# Shaping an antibody interface against a RelE/ParE toxin

The surface this antibody Fv covers is a patch of β-strands, their adjoining loops and the edge of a helix, with charged and nonpolar side chains close together. It belongs to a RelE/ParE family toxin from a type II toxin-antitoxin system of Pseudomonadota.

Target sequence: MPRVDLTHDADDDLEKIFDHLARFDAKNAAAKVREIHRELSVLAQSPMIGRPLSGDIRELLIGKRPHGYTARYRYTRGGIVLILSIRSQRQG

Starting antibody: VH: QVQLQQSGAELVKPGASVKLSCKASGYSFSYRRMHWVKQRPGQGLEWIGEILPSLGAANYNQIFEGKATLTVDKSSTTAYLQLSSLTSEDSAVYYCARSDNEDGFLAYWGQGTSVTVSS VL: DIVMTQSPSSLTVTAGEKVTMTCKSSQSLLNKDTGVNLLTWYQQIPGQPPKLLIYWASTRASGVPDRFTGSGSGTDFTLTISSVQAEDLAVYYCQNILSLPMTFGVGTKLELK

Predicted structure:
């Protein structure tokens, strides 16, 4: 299976998402992080499904606004899906 | 400088287990995959598997499932290969090698660890 | 699994000769999305670990002399040494890096004389 790797920054983003949600409900925070991982794993099968942004960066929408997330990633020349950031979707 | 320093030669008995180490330095250990490669005497190279230290997640060549276990210790930037239920077929040199998450190829190799399984 | 077949198994040549060896994969190594052939060549001098030689089928690694040329696409790849030197005596391995397991060929041994 193609590999999906998180950068240091994306890993930090995911930790921040967990920490924020865990202040209210640790079980919901863990479930959300598992959902994000599951959605990112789709890129292993379909690395080009994300919307092109600029250069070789693509954007994958995870979940539904306003409670979803946006992952920015590259499909590297070496055949690796490299997750650059994970941000909460803006409501506007 | 990237350096991969492997543990010393092992002489072990059939049926035993052995744990080989690969100490990494000179790069961000957590975010680069470490690979392990087997080479029996006078033979070619076999890819055992890879591990991404940040996730602790390993992928194995299916012929090594049940034989090989890949782990890491992030605090010591050390990768490990454990081999179980050793037989003479496990006598080989074992290499660790690092890939880049951009390039995919194995640019950096350790010096190899010789494992000899003898009765 | 992608099977990598190298030929010949060995070559004996004189210094200064041109050498060509082949690597064939059981499936295309072309990544359709990036246009890159994910085939790597390694050189292993006896008693040493393998050393990266050519990556992405045709790009020389840093420090590799320009007498080494990788070429090919899809399933058929070649490594050419335009003028063999004594230090080129080694086993040359190709490797699939498109998919797991990252299989190697069995190698081509280059000998002088």
């Amino acid at each position: 299976m193609p590999r999906v790797d998180l950068t240091h920054d994306a890993d930090d983003d995911l930790e921040k998402i967990f920490d924020h949600l865990a202040r209210f409900d640790a079980k919901n925070a863990a479930a959300k992080v598992r959902e994000i991982h599951r959605e990112l794993s789709v890129l292993a099968q379909s690395p080009m499904i994300g919307r092109p942004l600029s250069g070789d960066i693509r954007e994958l929408l995870i979940g539904k606004r306003p409670h979803g997330y946006t992952a920015r990633y590259r499909y590297t020349r070496g055949g690796i899906v490299l997750i650059l950031s994970i941000r909460s979707q803006r409501q506007g | 400088q990237v350096q991969l320093q492997q543990s010393g030669a092992e002489l072990v008995k059939p049926g035993a287990s052995v744990k080989l180490s690969c100490k990494a330095s000179g790069y961000s250990f957590s975010y680069r995959r470490m690979h392990w490669v087997k080479q029996r005497p006078g033979q070619g190279l076999e890819w055992i598997g890879e591990i991404l230290p940040s996730l602790g997640a390993a992928n194995y060549n299916q012929i090594f499932e049940g034989k090989a276990t890949l782990t890491v210790d992030k605090s010591s930037t050390t990768a490990y290969l454990q081999l179980s239920s050793l037989t003479s077929e496990d006598s080989a040199v074992y290499y660790c090698a690092r890939s880049d998450n951009e390039d995919g190829f194995l640019a950096y190799w350790g010096q190899g660890t010789s494992v000899t399984v003898s009765s | 699994d992608i099977v990598m077949t190298q030929s010949p198994s060995s070559l004996t040549v004189t210094a200064g000769e041109k050498v060509t060896m082949t690597c064939k994969s059981s499936q295309s190594l072309l990544n359709k999305d990036t246009g890159v052939n994910l085939l790597t060549w390694y050189q292993q001098i006896p008693g040493q670990p393998p050393k990266l030689l050519i990556y992405w089928a045709s790009t020389r690694a840093s420090g590799v002399p320009d007498r080494f040329t990788g070429s090919g696409s899809g399933t058929d790849f070649t490594l050419t040494i335009s003028s063999v030197q004594a230090e080129d005596l080694a086993v040359y391995y190709c490797q699939n890096i498109l998919s797991l397991p990252m299989t190697f060929g069995v190698g081509t041994k280059l000998e002088l004389k």

All structures and binding outcomes here are computed, not measured. The prefixes H: and L: mark the antibody's heavy and light chains, each numbered sequentially, and residues without a prefix belong to the target. Each trial modifies the incumbent, the best design so far.

## Around G78, D5 and R77

The first trial is L:L38F, and predicted affinity for the target falls sharply relative to the starting design. L:L38 rests against G78 in a target loop. The variant has no reliable pose, so its contacts cannot explain the loss, though a larger ring may be hard to fit there.

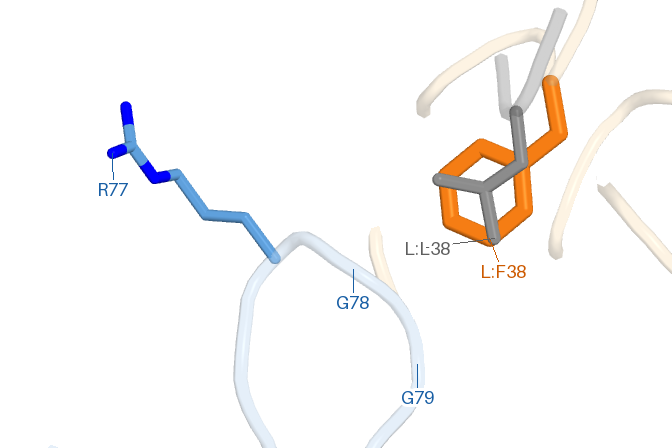
L:L38F beside R77, G78 and G79, with the old side chain gray, the new one orange and the target's residues blue. The close-ups each come from a single predicted structure, whose polar contacts are dashed; the discussion ignores those that don't recur across predictions.

In the H:R33H variant, modelled recognition of the target is far poorer than in the incumbent. H:R33 forms a salt bridge with D5 and lies against R3 despite their like charges. Histidine, shorter and mostly neutral, probably cannot keep that bridge, and no convincing complex emerges.

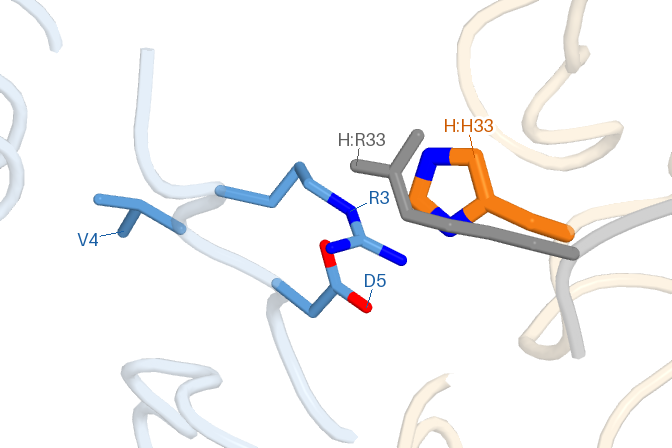
H:R33H laid onto the incumbent's pose, near R3, V4 and D5.

In simulations of the complex, the L:V36T variant is predicted to bind more favorably than the incumbent. Valine only grazes R77, whereas threonine hydrogen-bonds to it. Exchanging a methyl for a hydroxyl seems to give the arginine a polar partner without adding bulk. This variant becomes the incumbent.

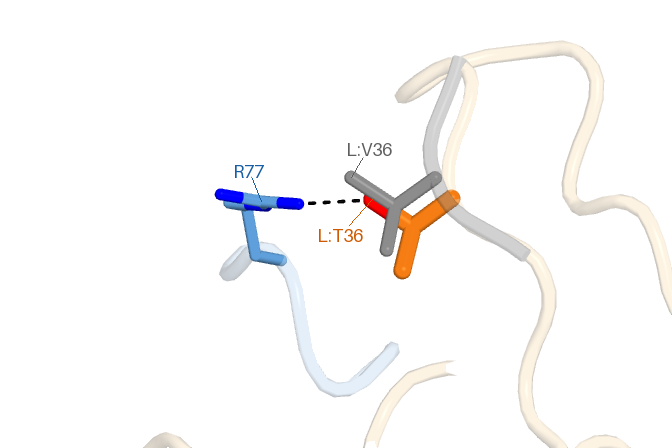
L:V36T next to the target's R77.

With H:R33D, the antibody is predicted to bind much less tightly, and its placement on the target becomes uncertain. An acid might look like a good neighbor for R3, but it also puts a negative charge opposite D5. Together with the histidine result, this suggests that pairing with D5 outweighs any repulsion from R3.

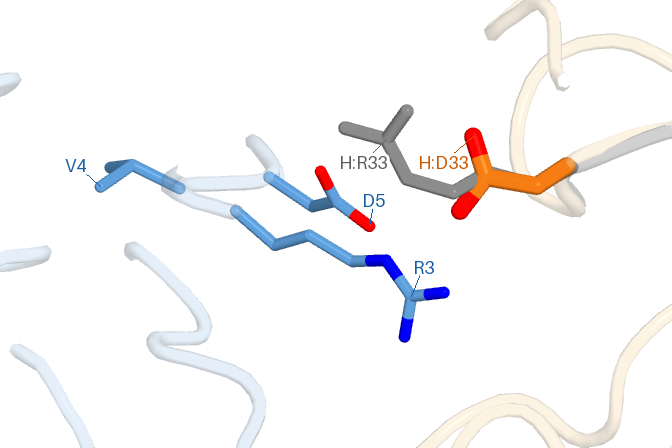
H:R33D laid onto the incumbent's pose, with R3, V4 and D5.

If L:T34I is made, binding is expected to be better. Both side chains lie against Y75 and R77, but isoleucine offers more nonpolar surface, which plausibly suits the tyrosine ring and the arginine's carbon stem. Nearby, L:T36 gains a hydrogen bond to the backbone of R77. The substitution is carried forward.

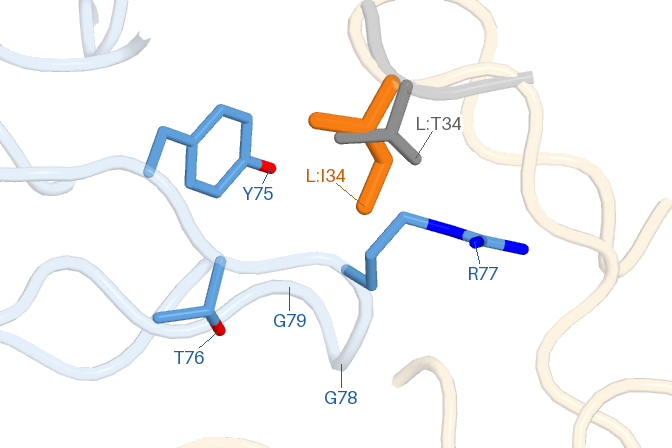
L:T34I against the target segment from Y75 to G79.

## The helix edge and neighboring contacts

The H:N101M + L:T36Y variant is predicted to bind far less strongly. Methionine keeps the asparagine's contact with L82 and also reaches T7, while tyrosine leans on R77 without the threonine's bond to its backbone. Losing that bond is a plausible cost, but the trial does not separate the two substitutions.

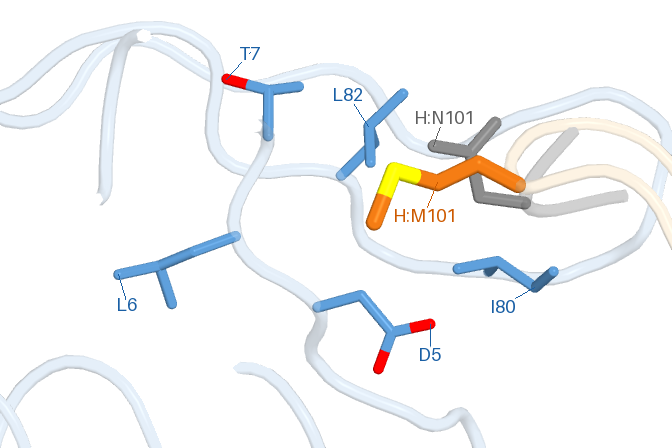
H:N101M among D5, T7, I80 and L82.

Following H:Y31P, computed affinity drops steeply from that of the incumbent. H:Y31 lies across T7, H8 and D11 and hydrogen-bonds to D11. Proline contacts L6 instead, and L:W56 picks up a contact with G78. These apparently cannot replace the ring and its hydroxyl, and proline may also constrain the antibody loop.

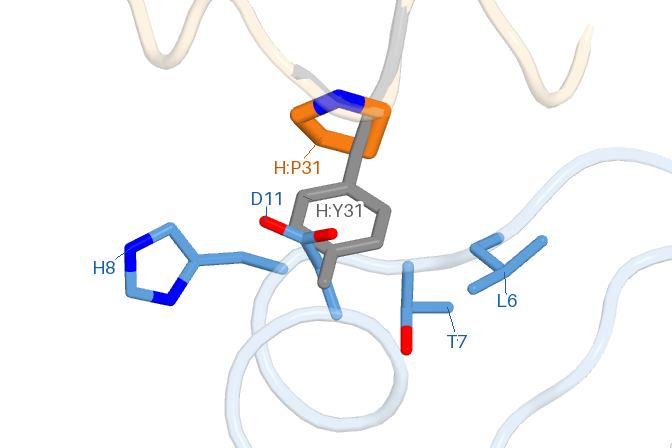
H:Y31P near L6, T7, H8 and D11, with the earlier antibody laid onto the new pose.

## R3 and the loop at G78

In the L:M102E variant, predicted recognition is about equal to that of the incumbent. Methionine scarcely reaches R3, while glutamate forms a salt bridge with it. R3 already pairs with H:E50, so another acid may only repay the cost of shedding its water. The incumbent keeps methionine.

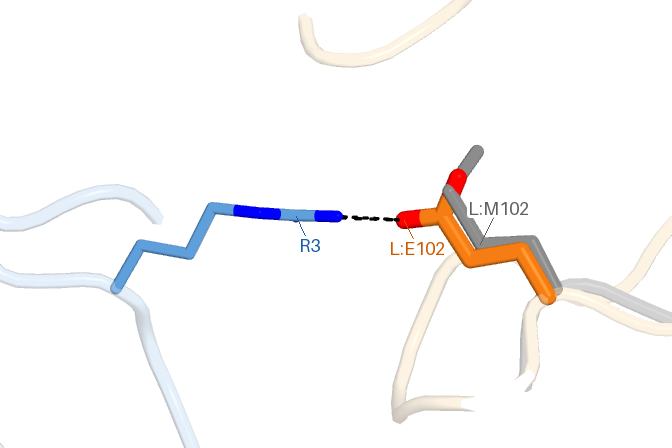
L:M102E beside the target's R3.

In the modelled complex, L:L38F + L:W56R binds much less favorably than the incumbent. Phenylalanine extends the leucine's contact with G78 to G79, and arginine takes the tryptophan's place against R77, bringing positive charges together. Elsewhere, H:D103 settles against G78 and L:D33 loses its packing with Y75. Repulsion may contribute, but L:L38F already fares badly alone, so the arginine's share is unknown.

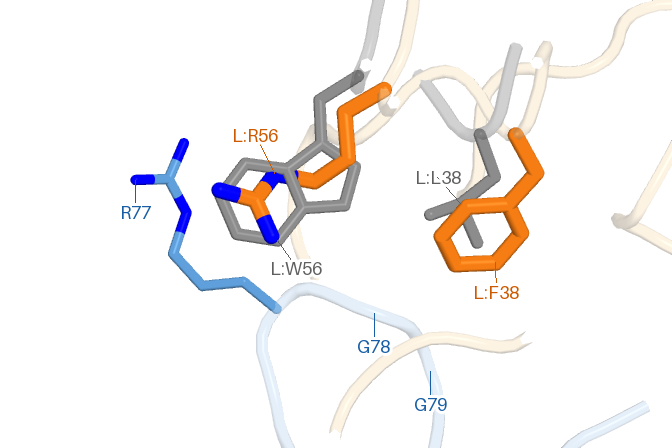
L:L38F + L:W56R around R77, G78 and G79.

If H:E50V is made, binding is expected to be far poorer. H:E50 both lies against R3 and forms a salt bridge with it, while valine has neither the reach nor the charge. The variant finds no dependable pose, consistent with this charge pair anchoring the interface.

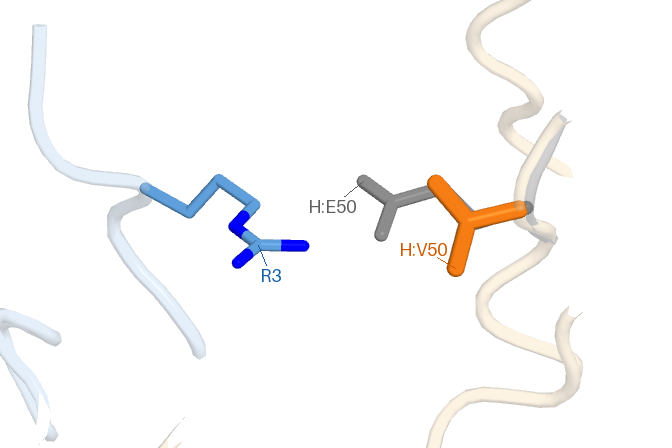
H:E50V laid onto the incumbent's pose, facing R3.

The H:D100P + L:L38F variant binds far less strongly in the prediction. In the incumbent, H:D100 brushes I80 and L:L38 sits against G78, but the variant cannot be placed with confidence. The phenylalanine could account for this by itself, so little is learned about the proline.

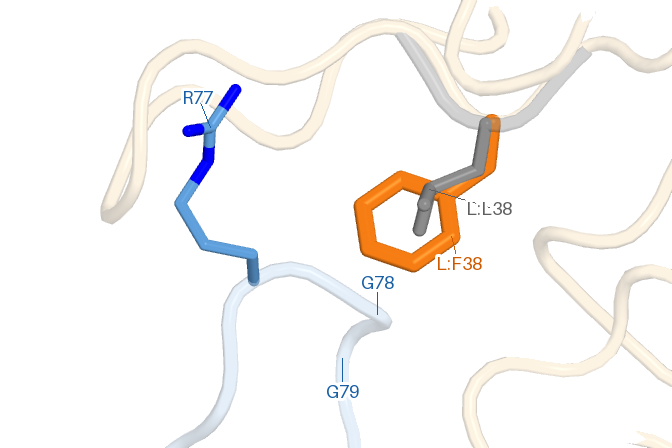
L:L38F from this pair, laid onto the incumbent's pose near R77, G78 and G79.

## From the helix to I80

Predicted affinity following H:Y31T decreases relative to the incumbent. Threonine only skims L6, T7, H8 and D11, and the tyrosine's hydrogen bond to D11 is gone. New contacts do not make up the difference: H:R33 bonds to the backbone of V4, H:L55 meets H37, and H:N101 meets D5. The loss is milder than with proline, but both results suggest that this site needs tyrosine's reach.

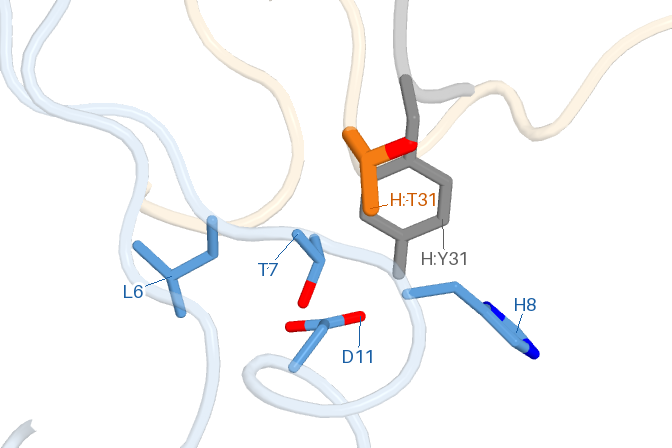
H:Y31T beside L6, T7, H8 and D11.

In the H:D100G + L:T36V variant, computed recognition is far poorer than in the incumbent, and no trustworthy pose is found. The aspartate has only a glancing contact with I80, though glycine could loosen its loop. Returning to valine removes the hydroxyl at the position that bonds to the backbone of R77. Either or both may contribute.

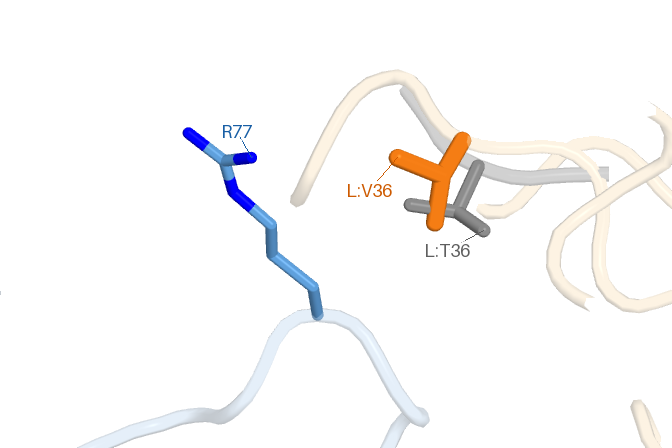
L:T36V next to the target's R77.

In simulations, H:S99F + H:D103L is predicted to bind more favorably than the incumbent. H:S99 has no lasting target contact, whereas phenylalanine rests against I80. H:L103 only grazes G78, like the aspartate before it, and H:E102 loses a backbone hydrogen bond to T76. Covering the nonpolar I80 is an attractive explanation, but removing the aspartate's charge may matter too. Both substitutions enter the incumbent together.

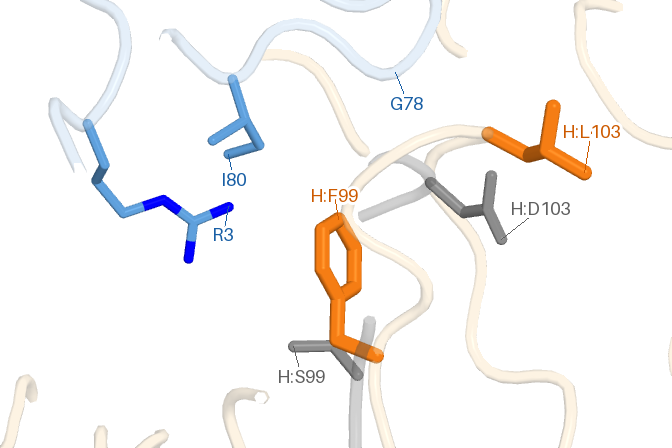
H:S99F + H:D103L with R3, G78 and I80.

## The antibody loops near R3 and G78

With L:M102L, the modelled antibody appears to bind about as tightly. Methionine's faint contact with R3 disappears, and leucine finds no regular partner on the target. That contact seems to contribute little, and the incumbent stands.

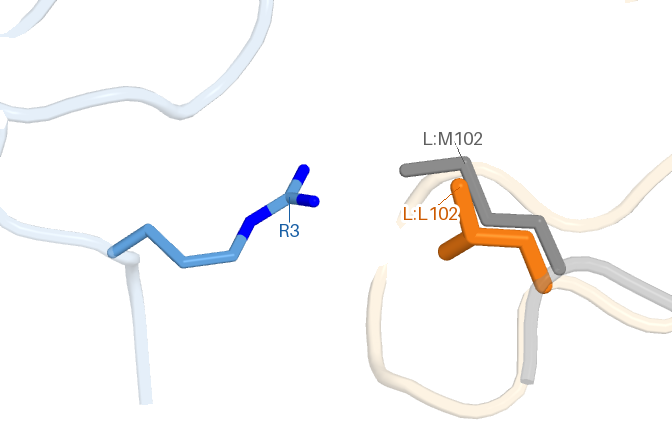
L:M102L near the target's R3.

If L:M102D is made, binding is expected to be much poorer. Aspartate turns the faint contact with R3 into a salt bridge, while H:N101 loses its backbone hydrogen bond to T76 and H:E102 regains one. Glutamate forms a bridge without this penalty, although in an earlier incumbent. The shorter acid may force a less comfortable fit, but the contacts do not clearly explain so large a loss.

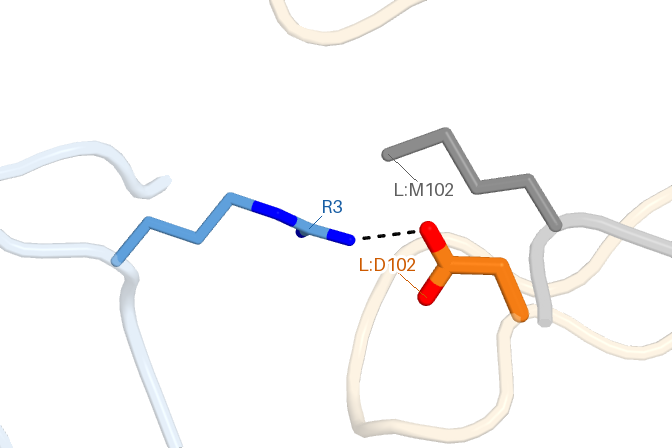
L:M102D facing the target's R3.

The H:G104S variant is predicted to bind far less strongly. Where glycine hardly meets G78, serine presses against it and hydrogen-bonds to its backbone. Meanwhile, H:N101 loses its backbone bond to T76 and its contact with I80, and H:E102 loses its backbone-to-backbone bond with G78. Even this small side chain seems to displace the rest of CDR-H3, the third heavy-chain binding loop.

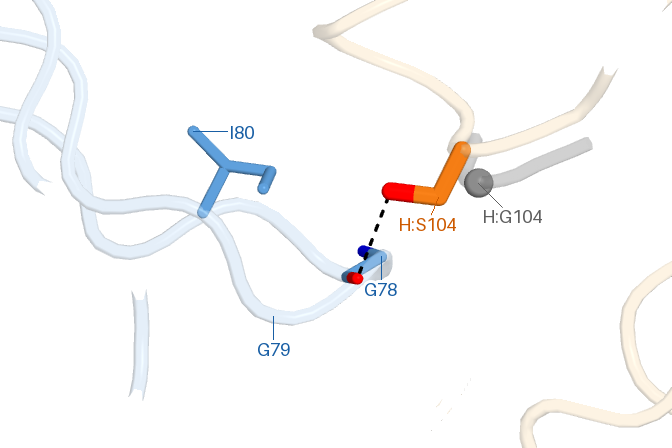
H:G104S beside G78, G79 and I80.

Following H:L52I + L:L100K, computed affinity falls far below that of the incumbent, and the pose is unresolved. H:L52 lightly touches D5, and L:L100 lies against R3. Lysine would put a positive charge beside that arginine, but an effect of isoleucine's different branching cannot be excluded.

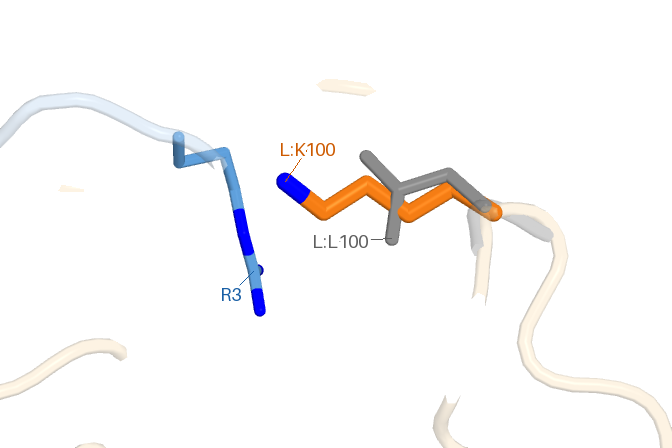
L:L100K laid onto the incumbent's pose, next to R3.

## What this surface asks of a binder

The best design overall has this sequence: VH: QVQLQQSGAELVKPGASVKLSCKASGYSFSYRRMHWVKQRPGQGLEWIGEILPSLGAANYNQIFEGKATLTVDKSSTTAYLQLSSLTSEDSAVYYCARFDNELGFLAYWGQGTSVTVSS VL: DIVMTQSPSSLTVTAGEKVTMTCKSSQSLLNKDIGTNLLTWYQQIPGQPPKLLIYWASTRASGVPDRFTGSGSGTDFTLTISSVQAEDLAVYYCQNILSLPMTFGVGTKLELK

It carries L:V36T, L:T34I and H:S99F + H:D103L. It is predicted to bind far better than the starting antibody, with a confidently modelled interface.

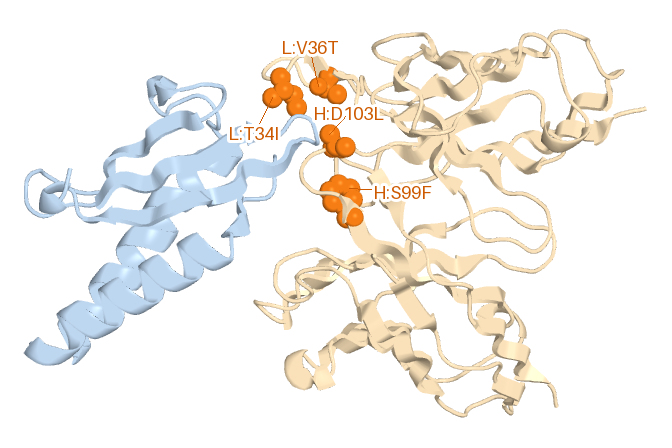
The whole final complex, with the target pale blue, the antibody pale orange and the side chains that differ from the start as orange spheres.

Near the target's N-terminus, the predictions favor complementary charges: an acid at H:E50 for R3 and a long basic side chain at H:R33 for D5, with nonpolar L:L100 alongside R3. At the helix edge they favor H:Y31, which spans T7 and H8 and hydrogen-bonds to D11.

From Y75 to G78, the favored light chain offers nonpolar L:I34, a small hydroxyl side chain at L:T36, and leucine rather than phenylalanine at L:L38, while retaining aromatic L:W56 against R77. In CDR-H3, the predictions favor nonpolar H:F99 and H:L103 as a pair, with the ring on I80, and no side chain at H:G104. This arrangement keeps H:N101 against T76, I80 and L82, and H:E102 paired with R74 and the backbone of G78.

The predictions argue against breaking the charge pairs at R3 and D5, shortening H:Y31, or adding bulk at L:L38 or H:G104. Less certainly, they discourage new positive charges beside R3 or R77. An extra salt bridge to R3 brings no predicted gain, and any new contact has to be weighed against the ones it displaces.